The starting design is a 126-residue nanobody (VHH) with no reliably predicted position on its target, a DNA-binding protein from Bacillales. Nothing here is measured in an experiment: structures and binding effects alike are computational predictions.

Target sequence: MQKLNLQFIKTRRIQLDKTLQETAECLGMKNASTYMKYENGIYAFKADHLPLLARTLNCMITDFFTSDVAETAI

Starting nanobody: QVQLQESGGGLVQAGGSLTLSCAVSGLTSSILRMGWFRQAPGKEREFVAAIGWTSGRTYYTDSVKGRFTISRDNAKNTVFLQMNSLKPEDTAVYYCAALLSDSVGRGFEPEDYAYWGQGTQVTVSS

The predicted pose of the binder on its target:
Amino acid sequence: MQKLNLQFIKTRRIQLDKTLQETAECLGMKNASTYMKYENGIYAFKADHLPLLARTLNCMITDFFTSDVAETAI
Amino acid sequence: QVQLQESGGGLVQAGGSLTLSCAVSGLTSSILRMGWFRQAPGKEREFVAAIGWTSGRTYYTDSVKGRFTISRDNAKNTVFLQMNSLKPEDTAVYYCAALLSDSVGRGFEPEDYAYWGQGTQVTVSS
């Protein structure tokens, strides 16, 4: 199962000089605090968010999915 | 911790020019934008200009467009505000401020900025 790479999303937003509020508005969210909860993993992004987010962050939807194969050491 | 130190303020005649500097130190990796605000006597602190820390994208309030230029030295952690064609209404204390990457504001209000310098006085005589 591929997981959404929240660190990539955050890093890309910052590289593009986008505030939490600007990004929230692009996704049709009223408040920056709502988007921040998605970006921090408190809320799970919905499938409907991803096309808008990719356009907002000038990247491909597939860029959000990296294999999270890092294992916790015993 | 981000530390900000303004310099370059002073007295100048209307039509003159002045360059403000803001030295930035500390944990700069958390900065999204650097901004300049000003506060005239009896008024609230207002947005003047901002520059994206990484992107270099610039923002200006309407009253300073074409007269003021914000810039950043890529080799140094210093932000500049070049002020040309100064008017008496530009008289204020000018503050540099840091907008962090986790700010919930749009970056145009003082409340959006986490770190502030002490301010430098700019006085424009007629």

Residues are numbered sequentially along each chain, not by an antibody scheme. Each round mutates the incumbent, the best design so far.

## Round 1

Leu32His in CDR1, with Ser103Thr and Gly107Ser in CDR3, ranks worse than the starting design. Neither version has a dependable placement, so contacts cannot explain the difference. The start remains the incumbent.

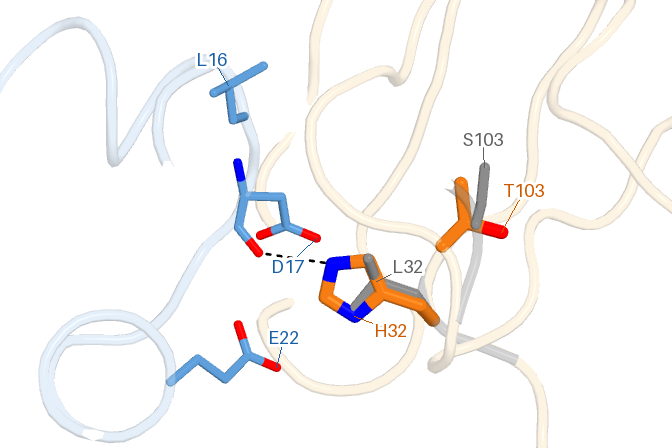
Leu32His and Ser103Thr near target Leu16, Asp17 and Glu22, with the old binder laid onto the new pose, old side chains gray, new ones orange and target residues blue. Only one of the repeated predictions is pictured each time, with dashes for its possible hydrogen bonds; the text follows the consensus of the predictions, so the two can differ.

## Round 2

Val104Tyr, in CDR3, is predicted to bind far more tightly. The nanobody now takes a defined position, with Tyr104 lying against the target's helical residues Leu20, Ala32, Ser33 and Met36. The broad ring probably covers this largely nonpolar patch as the short valine cannot. This variant becomes the incumbent.

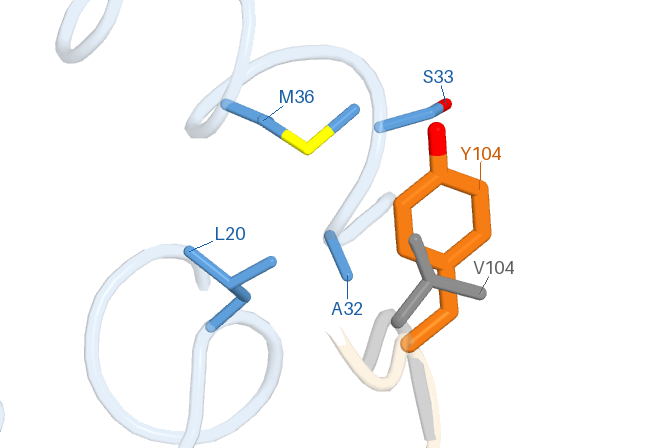
Val104Tyr with target Leu20, Ala32, Ser33 and Met36.

## Round 3

Leu99Phe, in CDR3, ranks far worse and is dropped. Leucine only grazes target Thr19, whereas phenylalanine rests against it. However, the nanobody shifts: its Leu32 loses contact with target Asp17, and its Ser101 loses a backbone hydrogen bond to target Arg13. The extra bulk seems to gain one contact at its neighbours' expense.

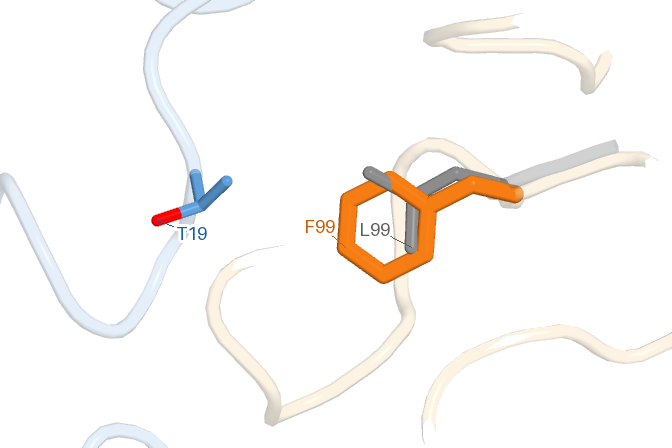
Leu99Phe beside target Thr19.

## Round 4

Gly52Tyr, Ser101Asp and Tyr104Phe together are expected to give a much weaker binder. No reliable placement remains. In the incumbent, CDR2's Gly52 skims target Asp17, and Ser101 sits against target Ile14. Crowding at 52, a charge beside isoleucine or the missing hydroxyl at 104 could each contribute.

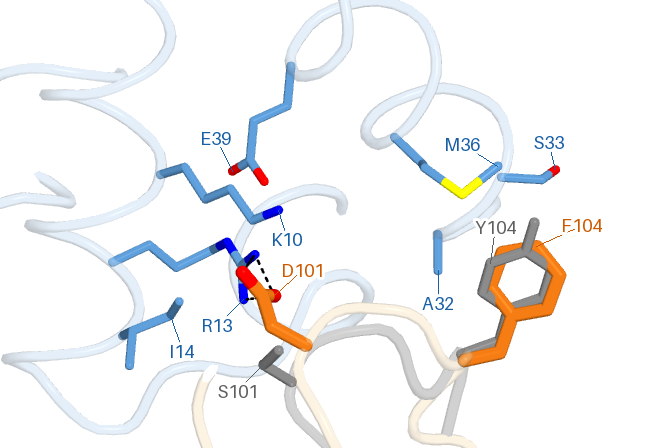
Tyr104Phe and Ser101Asp with target Lys10, Arg13, Ile14, Ala32, Ser33, Met36 and Glu39.

## Round 5

The CDR3 mutations Ser101Asn, Asp102Val and Gly105Ser underperform heavily in silico. The binding geometry becomes uncertain. Beforehand, Ser101 engages target Arg13 and Ile14, while Asp102 brushes target Leu20 and Gly105 brushes target Thr19 and Gln21. Losing glycine's flexibility might reshape the loop, but the three effects cannot be separated.

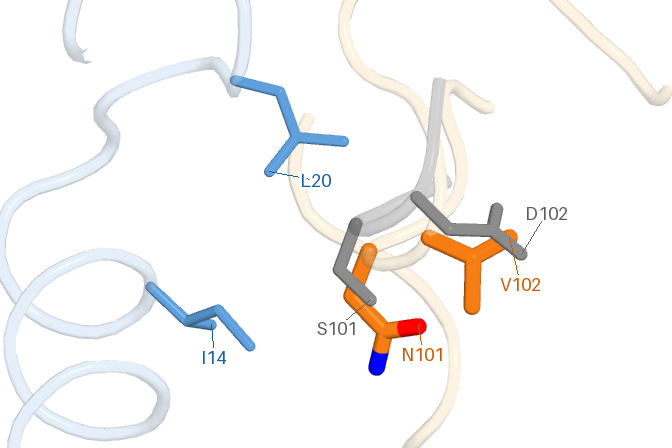
Ser101Asn and Asp102Val, overlaid on the earlier design's pose, near target Ile14 and Leu20.

## Round 6

With Arg33Trp, Arg57Ser and Leu99Trp, the nanobody is predicted to bind far more weakly. It no longer docks convincingly. The incumbent's Arg33, in CDR1, forms salt bridges with target Asp17 and Glu22 and hydrogen-bonds to the Asp17 backbone, while Arg57 and Leu99 make only marginal contact. Tryptophan cannot supply that charge pairing, and bulk at 99 may add to the cost, as in round 3.

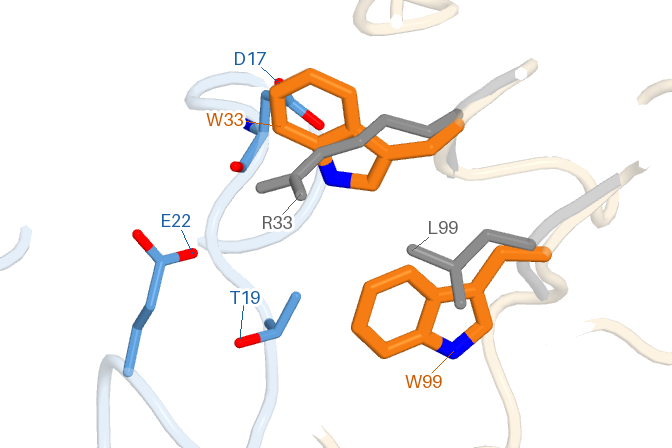
Arg33Trp and Leu99Trp, overlaid on the earlier design's pose, near target Asp17, Thr19 and Glu22.

## Round 7

Leu32Tyr, Ser101Ile and Tyr104Leu rank far worse as a set. The variant has no settled position, and three packing sites change at once: Leu32 against target Ile14, Asp17 and Thr19, Ser101 against target Ile14, and Tyr104 on its helical patch. The first two grow and the third loses its ring, so any could be responsible.

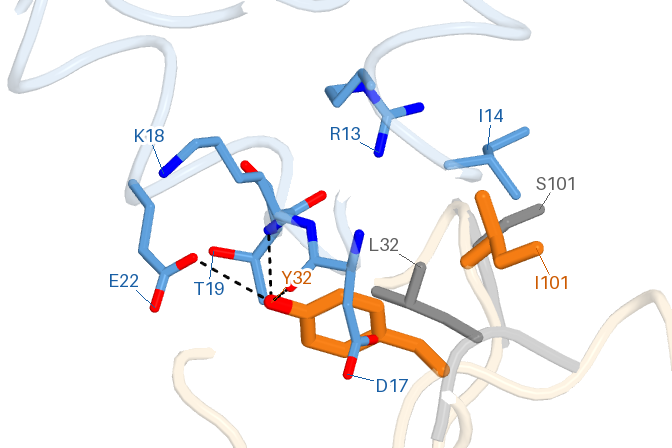
Leu32Tyr and Ser101Ile with target Arg13, Ile14, Asp17, Lys18, Thr19 and Glu22.

## Round 8

Arg57Lys in CDR2, with Ser101Thr and Arg106Lys in CDR3, is expected to make a stronger binder. Thr101 keeps the backbone hydrogen bond to target Arg13 and the packing against Ile14. Lys106, like the arginine, lies along target Gln21 and pairs with Glu25, while position 57 stays peripheral. Threonine's extra methyl may suit the isoleucine, but these nearly unchanged contacts do not explain the gain or single out a mutation. All three join Tyr104 in the new incumbent.

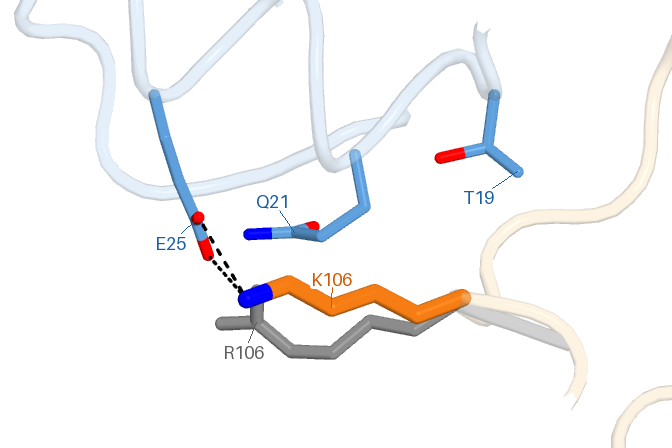
Arg106Lys with target Thr19, Gln21 and Glu25.

## Round 9

Ser55Tyr, Asp102Glu and Tyr104Phe underperform the new incumbent in silico by a wide margin. The contacts offer no clear reason. Tyr55 grazes target Gln15, Glu102 gains a salt bridge with target Lys10, and Phe104 covers the same residues as tyrosine. An added charge pair evidently does not guarantee a better prediction.

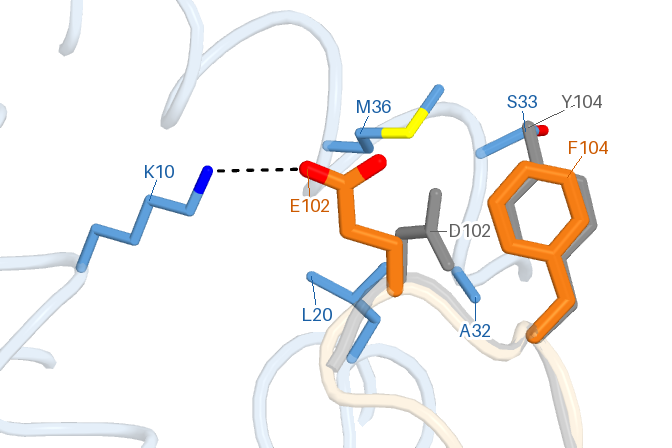
Tyr104Phe and Asp102Glu with target Lys10, Leu20, Ala32, Ser33 and Met36.

## Round 10

Combining Leu32Met, Arg33Lys and Tyr59His gives far weaker predicted binding. The variant cannot be placed reliably. All three original residues touch Asp17 in the target's loop, with Arg33 and CDR2's Tyr59 hydrogen-bonding to it. Even modest substitutions may be costly when they converge on one target residue.

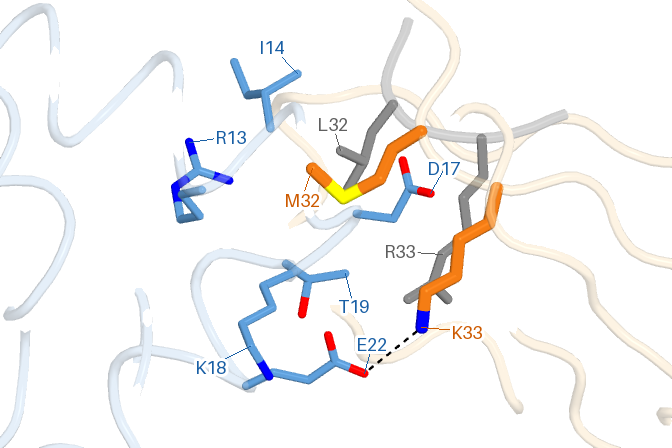
Leu32Met and Arg33Lys with target Arg13, Ile14, Asp17, Lys18, Thr19 and Glu22.

## Round 11

The variant carrying Leu32Arg, Tyr104His and Gly105Leu ranks far worse. Its position on the target is unresolved. A charge replaces the leucine beside target Ile14, a smaller polar ring replaces tyrosine, and a bulky side chain appears where glycine skims target Thr19. Each could plausibly disturb the fit.

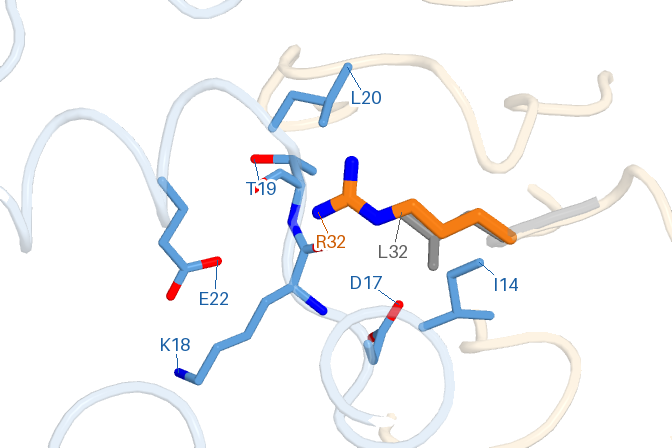
Leu32Arg, overlaid on the earlier design's pose, near target Ile14, Asp17, Lys18, Thr19, Leu20 and Glu22.

## Round 12

Leu32Ser alone is predicted to bind much more weakly. Where leucine nestles against target Ile14, Asp17 and Thr19, serine only just reaches Asp17. The small polar side chain probably leaves this junction of helix and loop uncovered.

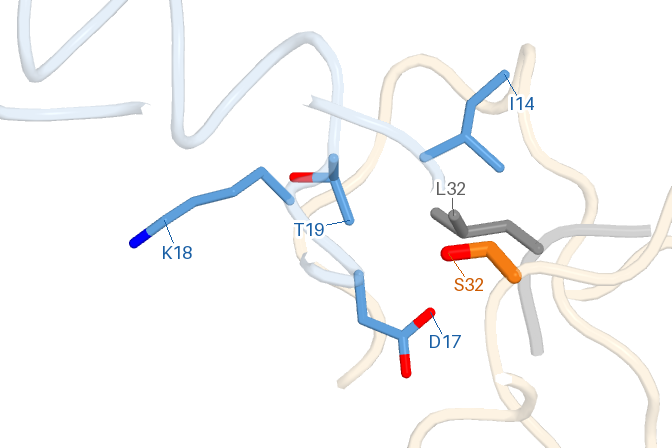
Leu32Ser with target Ile14, Asp17, Lys18 and Thr19.

## Round 13

Leu32Asp, with Thr54Ala and Ser55Arg in CDR2, is expected to yield a far weaker binder. No trustworthy complex emerges. Thr54 and Ser55 have only glancing contacts around target Gln15, so suspicion falls on Asp32, which removes nonpolar bulk and would put negative charge beside target Asp17. The other mutations may still contribute.

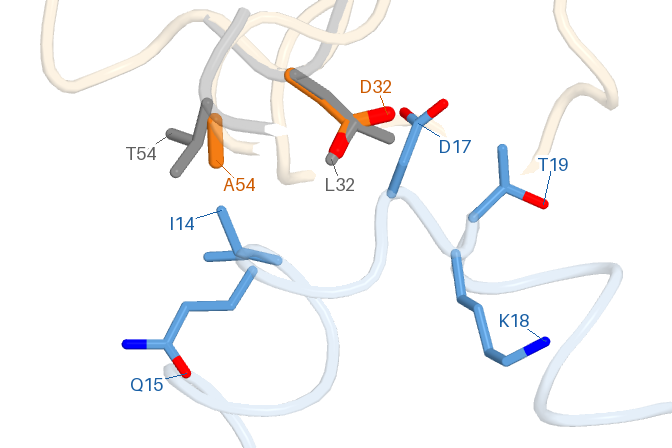
Leu32Asp and Thr54Ala, overlaid on the earlier design's pose, near target Ile14, Gln15, Asp17, Lys18 and Thr19.

## Round 14

Asp112Glu, in CDR3, underperforms sharply in silico. Neither side chain touches the target consistently, and the binder's Gly105 even gains a backbone hydrogen bond to target Thr19. The contacts leave the result unexplained, though an effect on CDR3's own shape is possible.

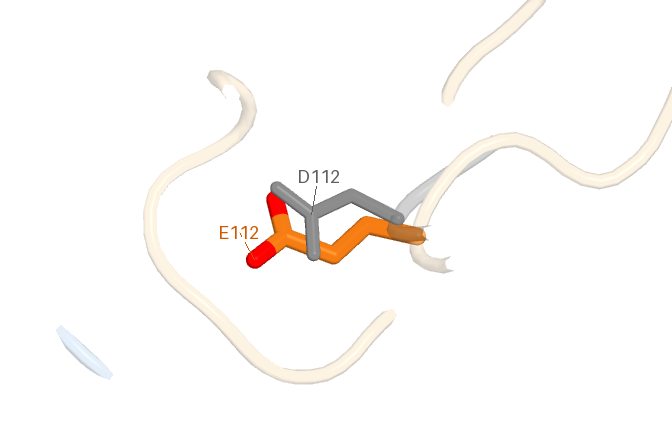
Asp112Glu, with no target residue close enough to draw.

## Round 15

Arg33Lys on its own ranks worse. Lysine still leans on target Asp17 but loses the salt bridge and the hydrogen bond to its backbone. The binder's Tyr59 also stops packing there, and new contacts from Ser55 to target Asp17 and from Lys106 to target Glu22 do not compensate. Arginine's forked, hydrogen-bonding tip appears to matter beyond its charge.

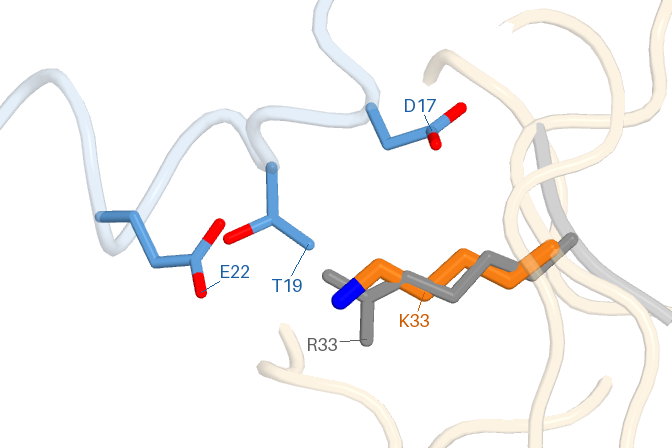
Arg33Lys with target Asp17, Thr19 and Glu22.

## Round 16

Tyr104Ala is predicted to bind more weakly. The packing across target Leu20, Ala32, Ser33 and Met36 gives way to faint contact with target Gln21 and Ala32. A lone methyl is presumably too small to span the patch.

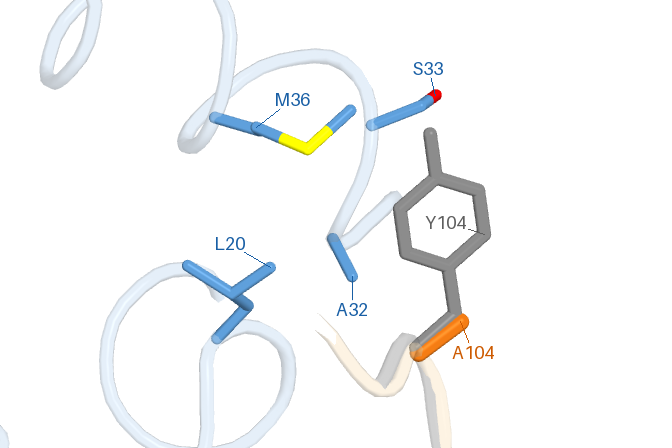
Tyr104Ala with target Leu20, Ala32, Ser33 and Met36.

## Round 17

Asp102Asn, Ser103Glu and Tyr104Trp together rank far worse. The nanobody loses its defined placement. Asp102 and Ser103 originally just brush target Leu20, at the patch that Tyr104 covers. Tryptophan may be too large, or moving the negative charge may upset the loop, but neither effect is isolated.

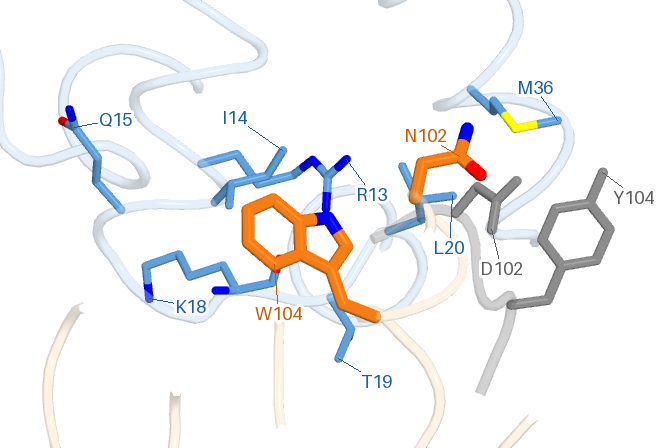
Tyr104Trp and Asp102Asn, overlaid on the earlier design's pose, near target residues including Arg13, Ile14, Leu20 and Met36.

## Round 18

Leu32Asn is expected to be a much weaker binder. Asparagine lies near target Arg13, Ile14, Asp17, Lys18 and Thr19 without packing firmly against any. Since it is close to leucine in size, this result and round 12 suggest that the site needs nonpolar surface.

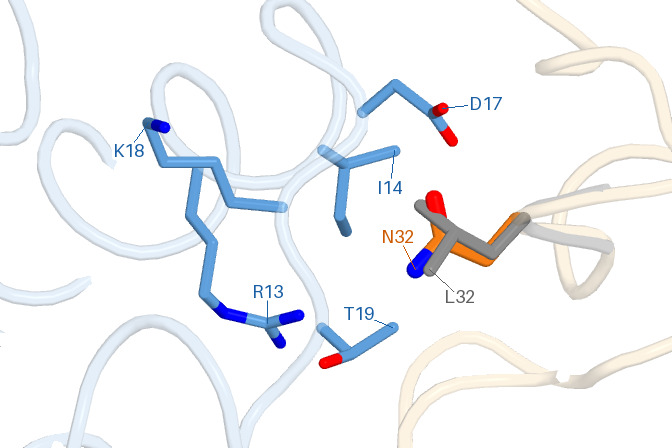
Leu32Asn with target Arg13, Ile14, Asp17, Lys18 and Thr19.

## Round 19

Tyr104Val, restoring the starting residue, underperforms in silico. Valine keeps contact with target Ala32 but gives up Leu20, Ser33 and Met36. As with alanine, nonpolar character seems insufficient without the ring's reach.

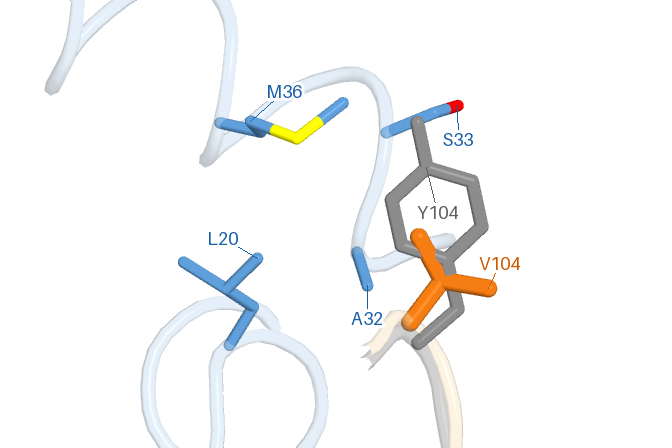
Tyr104Val with target Leu20, Ala32, Ser33 and Met36.

## The final design

The round 8 incumbent is the best overall, carrying Arg57Lys, Ser101Thr, Val104Tyr and Arg106Lys. It ranks far better than the start, and its interface is predicted with moderate confidence.

Final nanobody: QVQLQESGGGLVQAGGSLTLSCAVSGLTSSILRMGWFRQAPGKEREFVAAIGWTSGKTYYTDSVKGRFTISRDNAKNTVFLQMNSLKPEDTAVYYCAALLTDSYGKGFEPEDYAYWGQGTQVTVSS

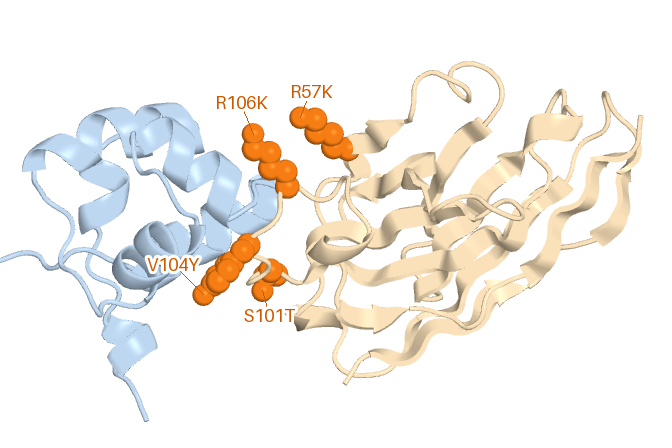
The whole final complex, with the target pale blue, the binder pale orange and side chains that differ from the start as orange spheres.

The predictions favor a binder that surrounds the target's Asp17 loop and covers the adjoining helices. At the loop, they prefer nonpolar leucine at binder position 32 and arginine at 33, with Tyr59 adding a hydrogen bond. On the helices, they prefer tyrosine at 104, broad enough to span target Leu20, Ala32, Ser33 and Met36. A small residue at 101 against target Arg13 and Ile14 and a positive one at 106 beside target Glu25 complete the interface, although positions 59, 101 and 106 are never tested alone.

The predictions argue against polar residues at binder position 32, lysine at 33, small side chains at 104 and aromatic bulk at 99. They also favor keeping Asp112, despite its lack of steady contact with the target.